The binder in this run covered a mostly helical patch on a response regulator transcription factor from Alteromonadales. The surface mixed hydrophobic side chains with polar and positively charged ones, and took in a few loop residues beside the helices.

Target sequence, possibly a single domain of the protein: MESTKNINNSLSSREAEIISLLSKGLSNKEIAKTLYLSVHTVITHTRNIYKKLNVNSRAEAAYEHLTRQTK

Starting binder, an 87-residue minibinder: SKEAKEKAKKAVEEFLNIPKGQYIQILAEGDDWIIRIVDEKTKKVLKEDIFSDDQLDYIFNNLEGKFTFEDKKDENGDPLILIKPNQ

Folding the sequences together gives this model.
Amino acid sequence: MESTKNINNSLSSREAEIISLLSKGLSNKEIAKTLYLSVHTVITHTRNIYKKLNVNSRAEAAYEHLTRQTK
Amino acid sequence: SKEAKEKAKKAVEEFLNIPKGQYIQILAEGDDWIIRIVDEKTKKVLKEDIFSDDQLDYIFNNLEGKFTFEDKKDENGDPLILIKPNQ
């Protein structure tokens, strides 16, 4: 019923790991190394995170994630 | 920056139009990426440039679904990605 504009899906466990590392400033290569994923897989997850957070960039995603943690 | 975004947009336009028999090769270059257009038969590098991590995100997002991605490692264990047009 409600629009899909905002989060109608919560982040998966893997997506939560990726956004946490991304918010700390890790690059795609560093995230991939940390989580034992390919860089392409990290980028694919990041794209899905952007959709779920309704953002268009790494900086926006990091900002949105950090602001949601501050309660 | 506007210049960095325009460079990535131009790259996507070029990549979307590569002919069969050519592919895209992506290599780690410090914190950046070398992206090459390579002739499949001769292995000759036809063009290359350096892109940032953010530009890579943009490029992948615009090629996804239209190209096949092969995720490999080079001889040093660093990421090596091949991107080929779908059949």

All structures and outcomes here were computed rather than measured, so real binding may differ. A script chose the substitutions, and each candidate was built on and compared with the current lead, initially the starting binder.

## Candidate 1: D53K

D53, in the binder's second helix, packed against the target's N28, hydrogen-bonded to its backbone and formed a salt bridge with target R58. Upon the D53K substitution, the complex was predicted to form far less readily. No reliable binding pose emerged. Lysine put a positive charge beside an arginine, probably turning attraction into repulsion.

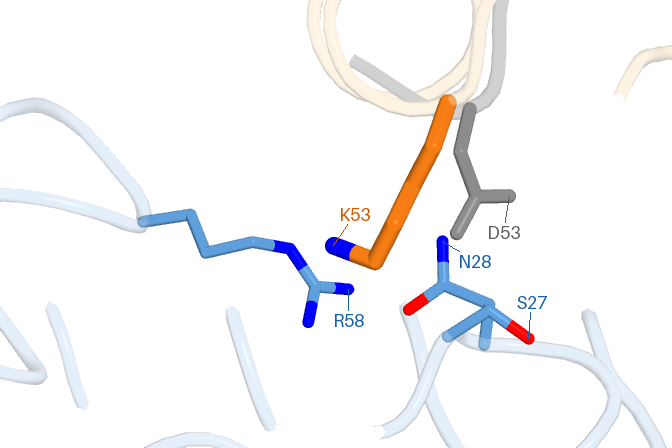
D53K overlaid on the earlier pose near target S27, N28 and R58, with the old side chain gray, the new one orange and target residues blue. In every panel, a dashed line is a polar contact in that particular model; a bond that most other predictions lack is treated as absent in the text.

## Candidate 2: D57A

One helical turn along, the binder's D57 hydrogen-bonded to target N28. Incorporating D57A was expected to reduce affinity sharply. The model could not place this binder with confidence. Alanine's methyl group cannot hydrogen-bond, so the loss of a polar link was a likely cause.

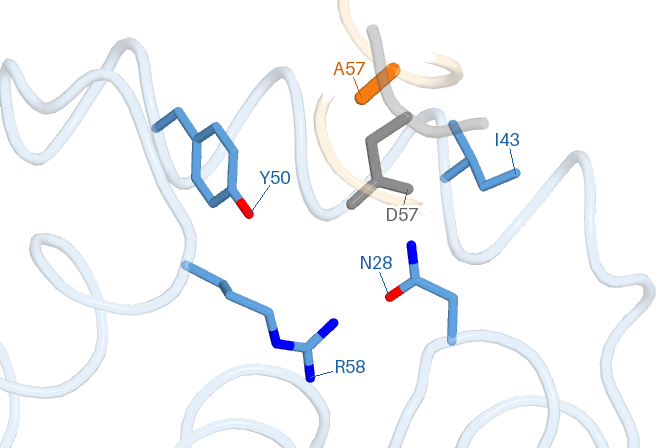
D57A with target N28, I43, Y50 and R58.

## Candidate 3: E64Y

E64, in a binder loop after that helix, hydrogen-bonded to target H40. Set against the current lead, the E64Y variant showed inferior predicted binding. Its pose was uncertain, but a bulky, neutral ring may have been a poor replacement for a carboxylate beside histidine.

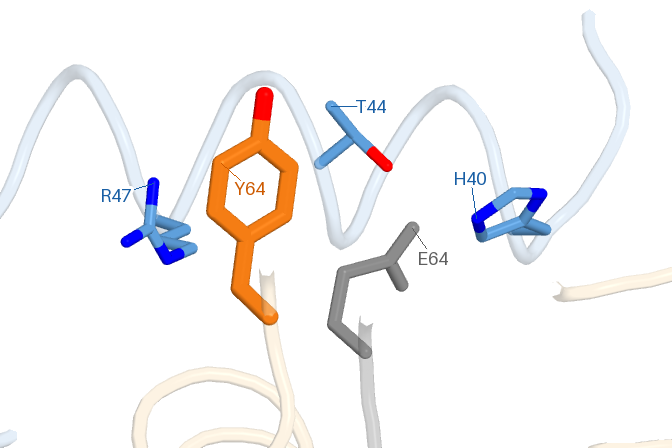
E64Y with target H40, T44 and R47.

## Candidate 4: A28R and E29S

The binder's A28 and E29, in its first strand, only grazed the target's K29. The model said that A28R with E29S greatly weakened the interface. No dependable pose was found. An added arginine and a lost acid could both be unwelcome near a lysine, though their effects could not be separated.

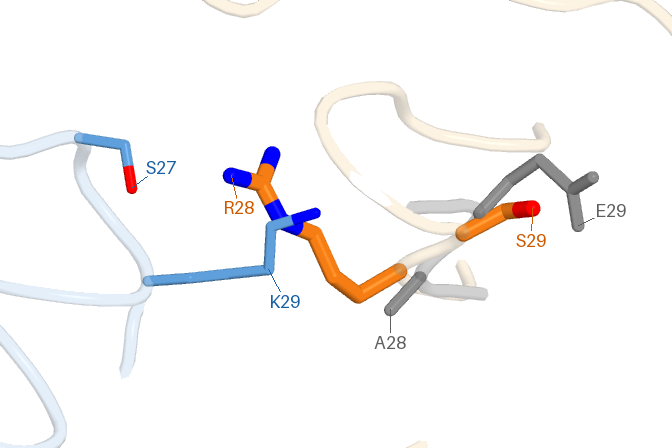
A28R and E29S overlaid on the earlier pose, with target S27 and K29.

## Candidate 5: G30Q and D71H

The binder's loop residue G30 made a backbone hydrogen bond to target K29, while D71, in the fourth strand, rested against target S38. With G30Q and D71H, the complex was predicted to form much less readily. The docking was unresolved. Glycine permits backbone shapes that other residues resist, so the loop may have been strained, but histidine could equally have fitted badly.

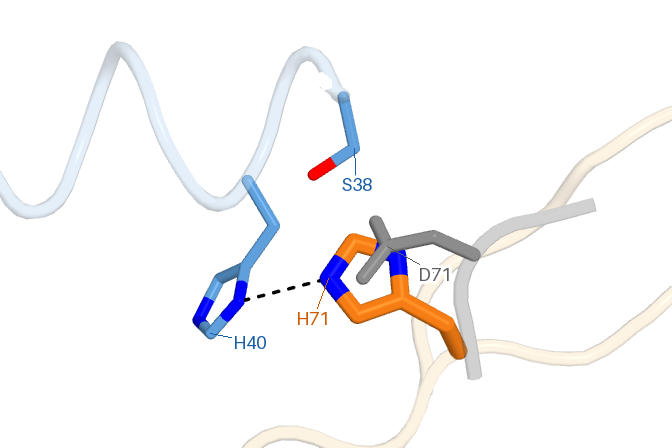
D71H with target S38 and H40.

## Candidate 6: D53Q

D53Q replaced the binder aspartate that touched target N28 and paired with R58. Incorporating it was expected to reduce affinity, and again the pose was uncertain. Glutamine can hydrogen-bond but carries no charge. Its penalty was milder than lysine's, suggesting that this site preferred an acid and tolerated a neutral amide better than a base.

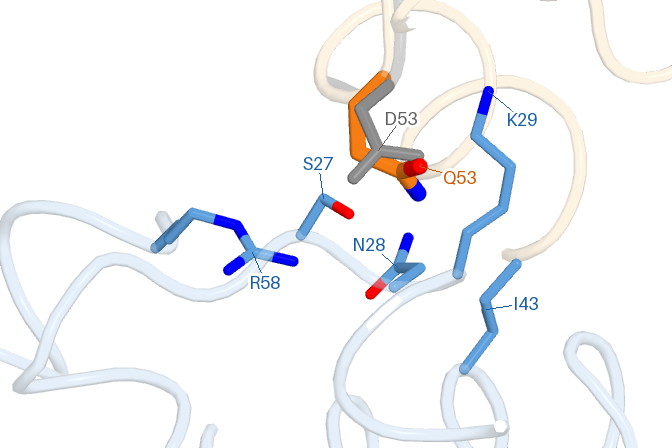
D53Q overlaid on the earlier pose, with target residues including N28, K29 and R58.

## Candidate 7: A28S and W33M

The binder's A28 skimmed target K29, and W33, in the second strand, packed against target K29 and V39. Compared with the current lead, the A28S and W33M variant was far inferior in predicted binding. It had no trustworthy pose. Methionine may have been too narrow to replace tryptophan's broad face, although serine's part remained unknown.

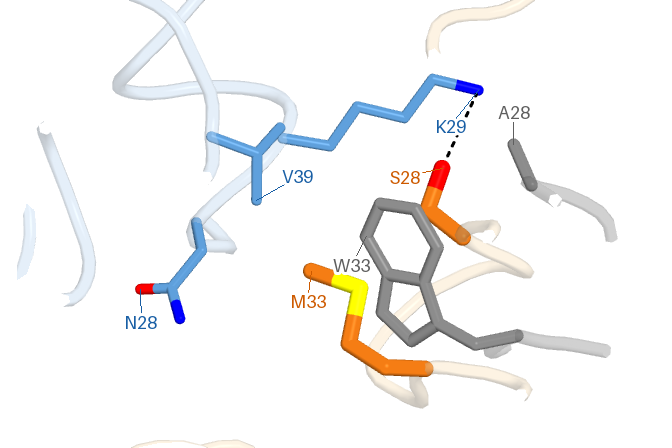
W33M and A28S with target N28, K29 and V39.

## Candidate 8: E29K and E64D

The binder's E29 lay at the fringe of target K29, and its E64 hydrogen-bonded to target H40. According to the model, E29K with E64D strengthened the interface, and this candidate became the current lead.

The binder's new lysine made no lasting target contact. D64 kept the hydrogen bond to H40 and added a salt bridge with target R47. The shorter acid may have held its charge in a better spot between the two, though neither substitution was tried alone.

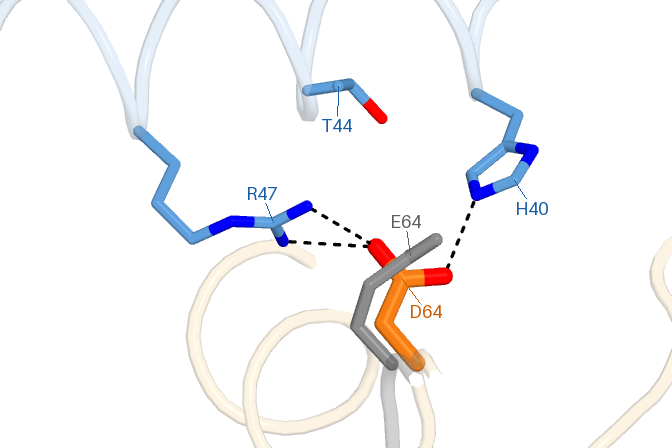
E64D with target H40, T44 and R47.

## Candidate 9: G30Y and D71Q

In the current lead, binder G30 only brushed target K29, and D71 still sat against target S38. Upon substituting G30Y and D71Q, the complex was predicted to form far less readily, with no settled pose. As in candidate 5, the loop may have needed glycine, or position 71 may have needed its small acid.

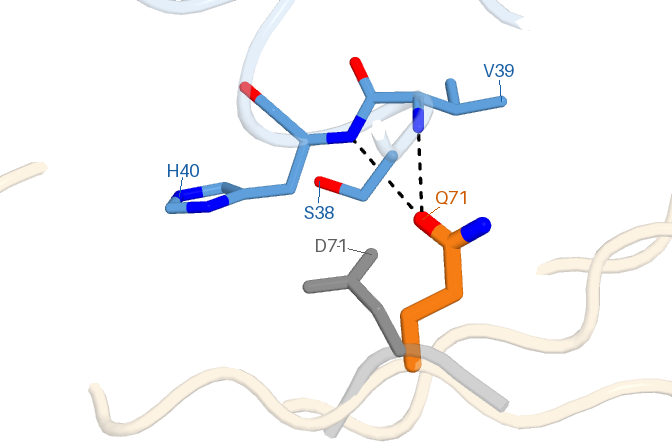
D71Q with target S38, V39 and H40.

## Candidate 10: I26V

I26, in the binder's first strand, had no steady contact with the target. Incorporating I26V was expected to boost affinity, and the substitution was carried into the current lead. Valine, smaller by one carbon, made no steady contact either, so the contacts did not explain the gain.

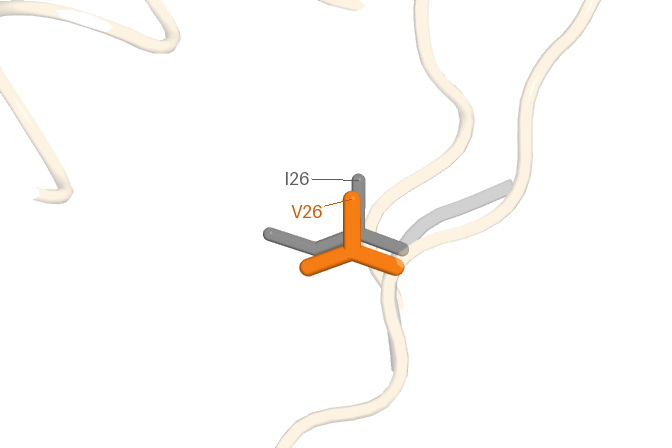
I26V, with no target residue close enough to be drawn.

## Candidate 11: D53G and F69W

Binder D53 now packed and hydrogen-bonded against target N28, while F69, in the fourth strand, leaned on target H40. The D53G and F69W variant was judged far inferior to the current lead in predicted binding. Its placement was unreliable. Glycine removed the acidic side chain and tends to loosen helices, while tryptophan may have crowded H40; either could have been responsible.

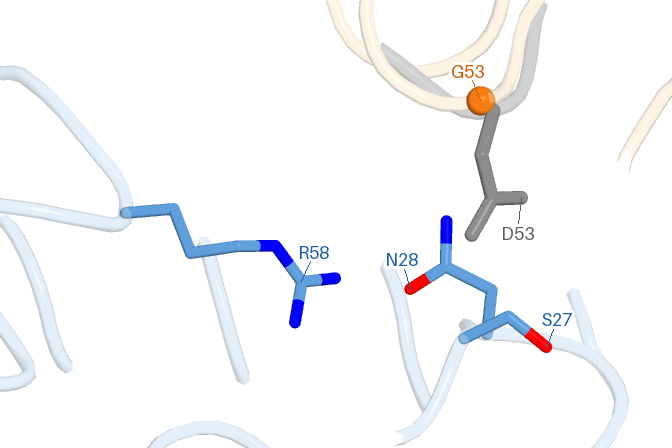
D53G overlaid on the earlier pose, with target S27, N28 and R58.

## Candidate 12: D53E and D57Q

The binder's D53 and D57 both hydrogen-bonded to target N28, and D53 also packed against it. The model said that D53E with D57Q greatly strengthened the interface, making this the current lead.

E53 kept the contacts with N28 while packing against target R58 and forming a salt bridge with it. Q57 left N28 to hydrogen-bond to the backbone of target I43 and pack on T46. Binder D54 also gained packing on target S57 and a hydrogen bond to the backbone of R58. The longer side chains apparently let the helix engage more of the surface, with the credit belonging to the pair.

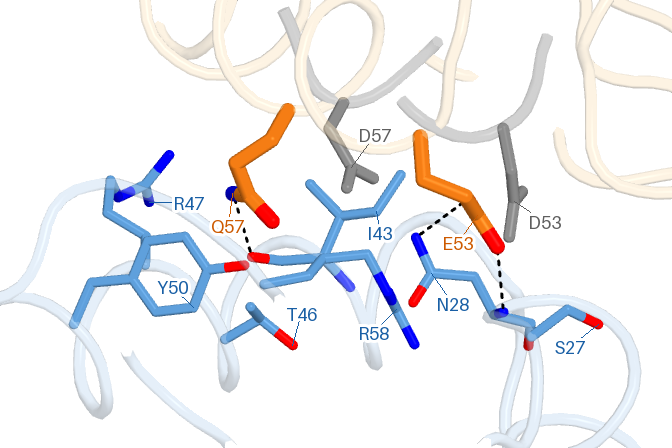
D53E and D57Q with target residues including N28, I43, T46 and R58.

## Candidate 13: D64S

Binder D64 packed and hydrogen-bonded against target H40 and formed a salt bridge with R47. With D64S, the complex was predicted to form less readily. Serine made only glancing contact with R47. Binder N61 also lost its hydrogen bond to R47, and W33 its packing on target K29. Together with the tyrosine result, this suggested that position 64 needed negative charge, for which a hydroxyl was no substitute.

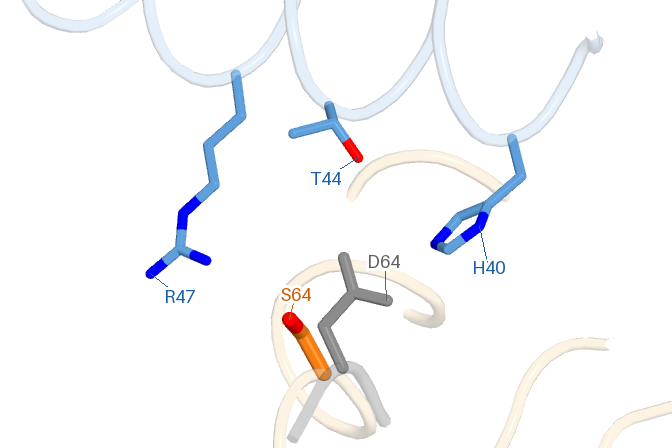
D64S with target H40, T44 and R47.

## Candidate 14: F60L and F69L

F60, in the binder's second helix, packed on target H40 and I43, and binder F69 also met H40. Incorporating F60L and F69L was expected to cut affinity substantially. No convincing pose remained. Leucine is hydrophobic but lacks a flat ring, so aromatic packing around the histidine may have mattered at one or both positions.

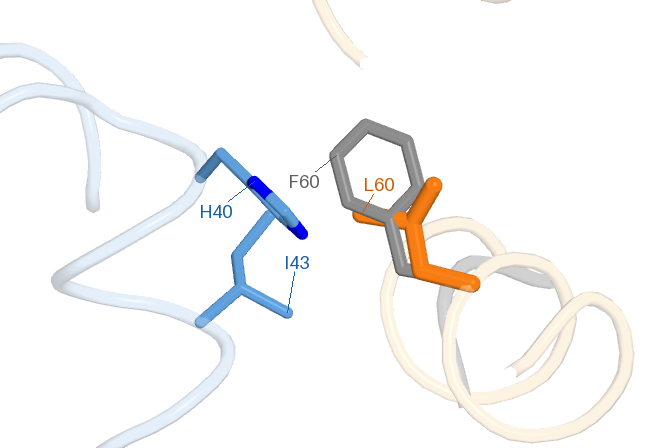
F60L overlaid on the earlier pose, with target H40 and I43.

## Candidate 15: E53A and D78N

Binder E53 linked target N28 and R58, and D78, in the fifth strand, formed a salt bridge with target K29. Beside the current lead, the E53A and D78N variant had far inferior predicted binding, and its pose was in doubt. Each substitution removed an acid facing a basic residue, a plausible cost whose shares could not be assigned.

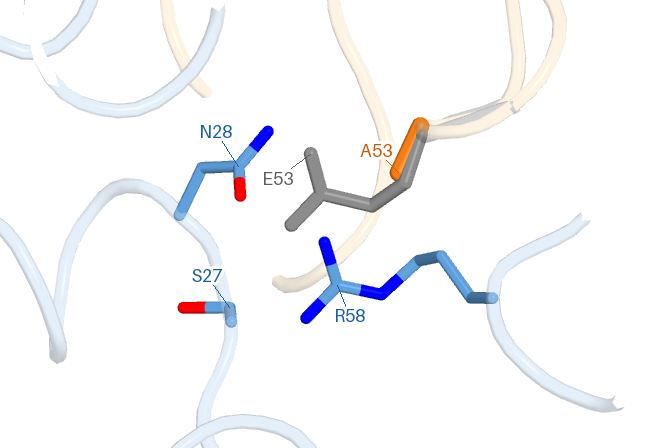
E53A overlaid on the earlier pose, with target S27, N28 and R58.

## Candidate 16: Q57V and F60S

Binder Q57 hydrogen-bonded to the backbone of target I43 and touched T46, while F60 covered H40 and I43. In the model, Q57V with F60S severely weakened the interface.

Valine packed on target R47 and Y50 instead, and serine scarcely reached H40, I43 and R47. Binder E53 lost its packing on R58. New hydrogen bonds, from binder D54 to Y50 and from D71 to target S38, apparently could not offset losing both the amide and the ring.

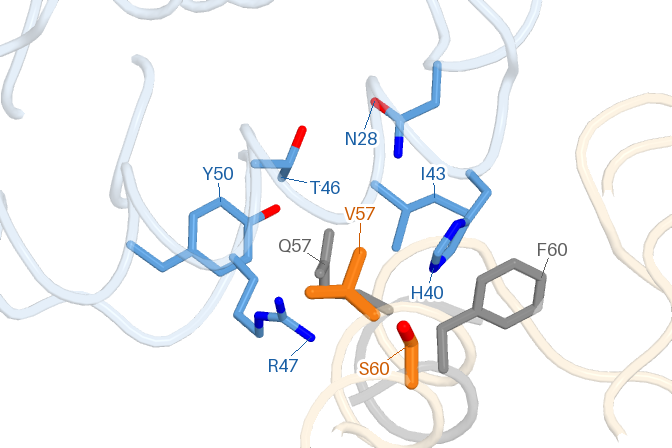
Q57V and F60S with target residues including H40, I43, R47 and Y50.

## Candidate 17: E53S

Binder E53 hydrogen-bonded to target N28, paired with R58 and packed against both. Upon the E53S substitution, the complex was predicted to form much less readily. Serine held no steady target contact, and the binder's W33 lost its packing on target K29, as did N61 its hydrogen bond to R47. Serine probably lacked both the reach and the charge to secure this end of the helix.

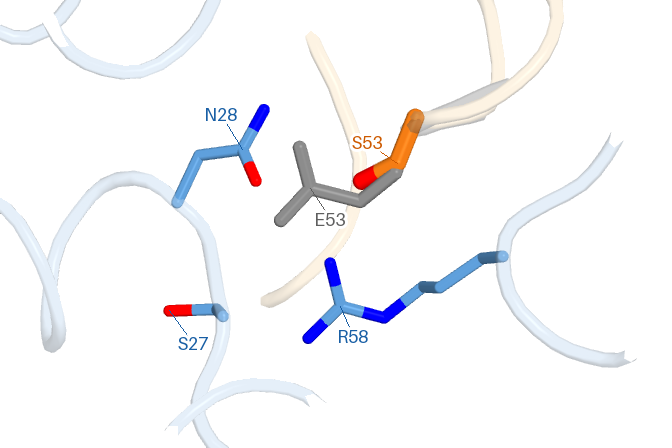
E53S with target S27, N28 and R58.

## Candidate 18: W33S and F60L

Binder W33 lay against target K29 and V39, and F60 against H40 and I43. Incorporating W33S and F60L was expected to lower affinity steeply. The model found no pose it could trust. Losing aromatic surface at both patches was a likely cause, consistent with earlier changes at these positions, though those had also come in pairs.

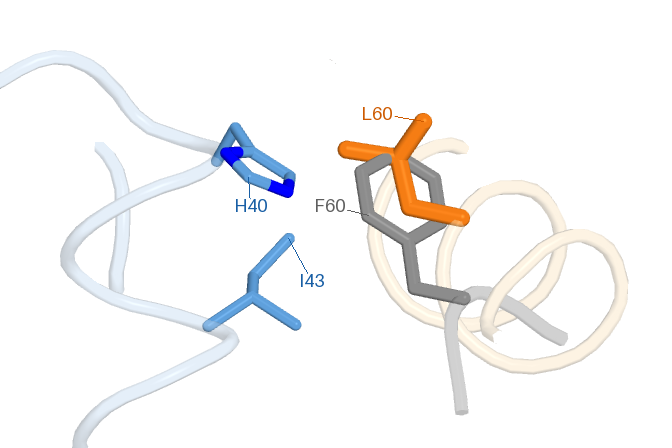
F60L with target H40 and I43.

## Candidate 19: P79G

P79, in the binder's fifth strand, packed on target K29 and V39. Set against the current lead, P79G was far inferior in predicted binding. Glycine had no stable target contact. The binder's W33 and D78 lost their packing and salt bridge, respectively, with target K29, and N61 lost its hydrogen bond to R47. Proline's rigid ring probably supplied packing while also holding its neighbors in place.

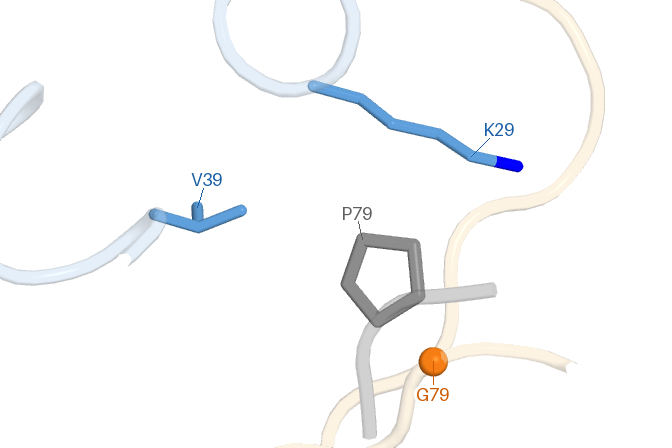
P79G with target K29 and V39.

## What this target wants from a binder

The best design was candidate 12, which carried I26V, E29K, D53E, D57Q and E64D. It was predicted to bind far better than the starting binder, with a confidently modelled interface.

Final sequence: SKEAKEKAKKAVEEFLNIPKGQYIQVLAKGDDWIIRIVDEKTKKVLKEDIFSEDQLQYIFNNLDGKFTFEDKKDENGDPLILIKPNQ

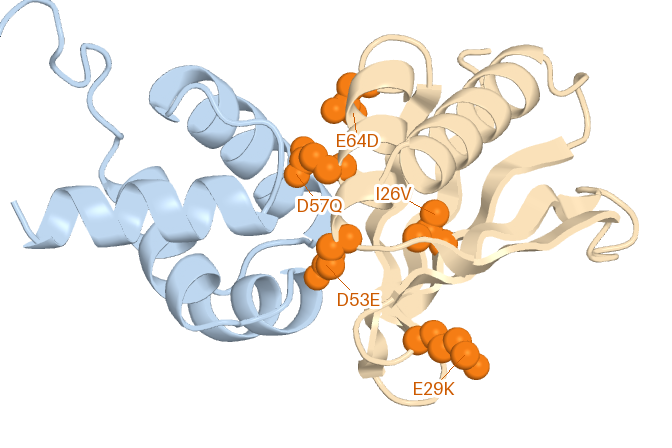
The whole final complex, with the target pale blue, the binder pale orange and side chains that differ from the start as orange spheres.

The predictions favored acids facing the target's basic residues. The clearest cases were binder position 53, where glutamate joined target N28 and R58, and position 64, where aspartate joined H40 and R47. Binder D78 paired similarly with target K29, though it was never changed alone. At position 57, glutamine reaching the backbone of target I43 was favored in combination with E53. Binder D54, N61 and D71 added further polar contacts.

The predictions also favored rings for packing: binder F60 and F69 around target H40, and W33 and P79 against target K29 and V39. Binder L56 and I81 covered target I43 and V39, respectively, but went untested. Proline's value was shown by a single substitution, whereas the evidence for the aromatics, and for keeping binder G30 and D71, came only from pairs.

The changes to avoid, by these predictions, were a neutral or positive residue at binder position 53, a neutral one at 64, alanine at 57, glycine at 79 and, more tentatively, any trimming of the aromatic side chains.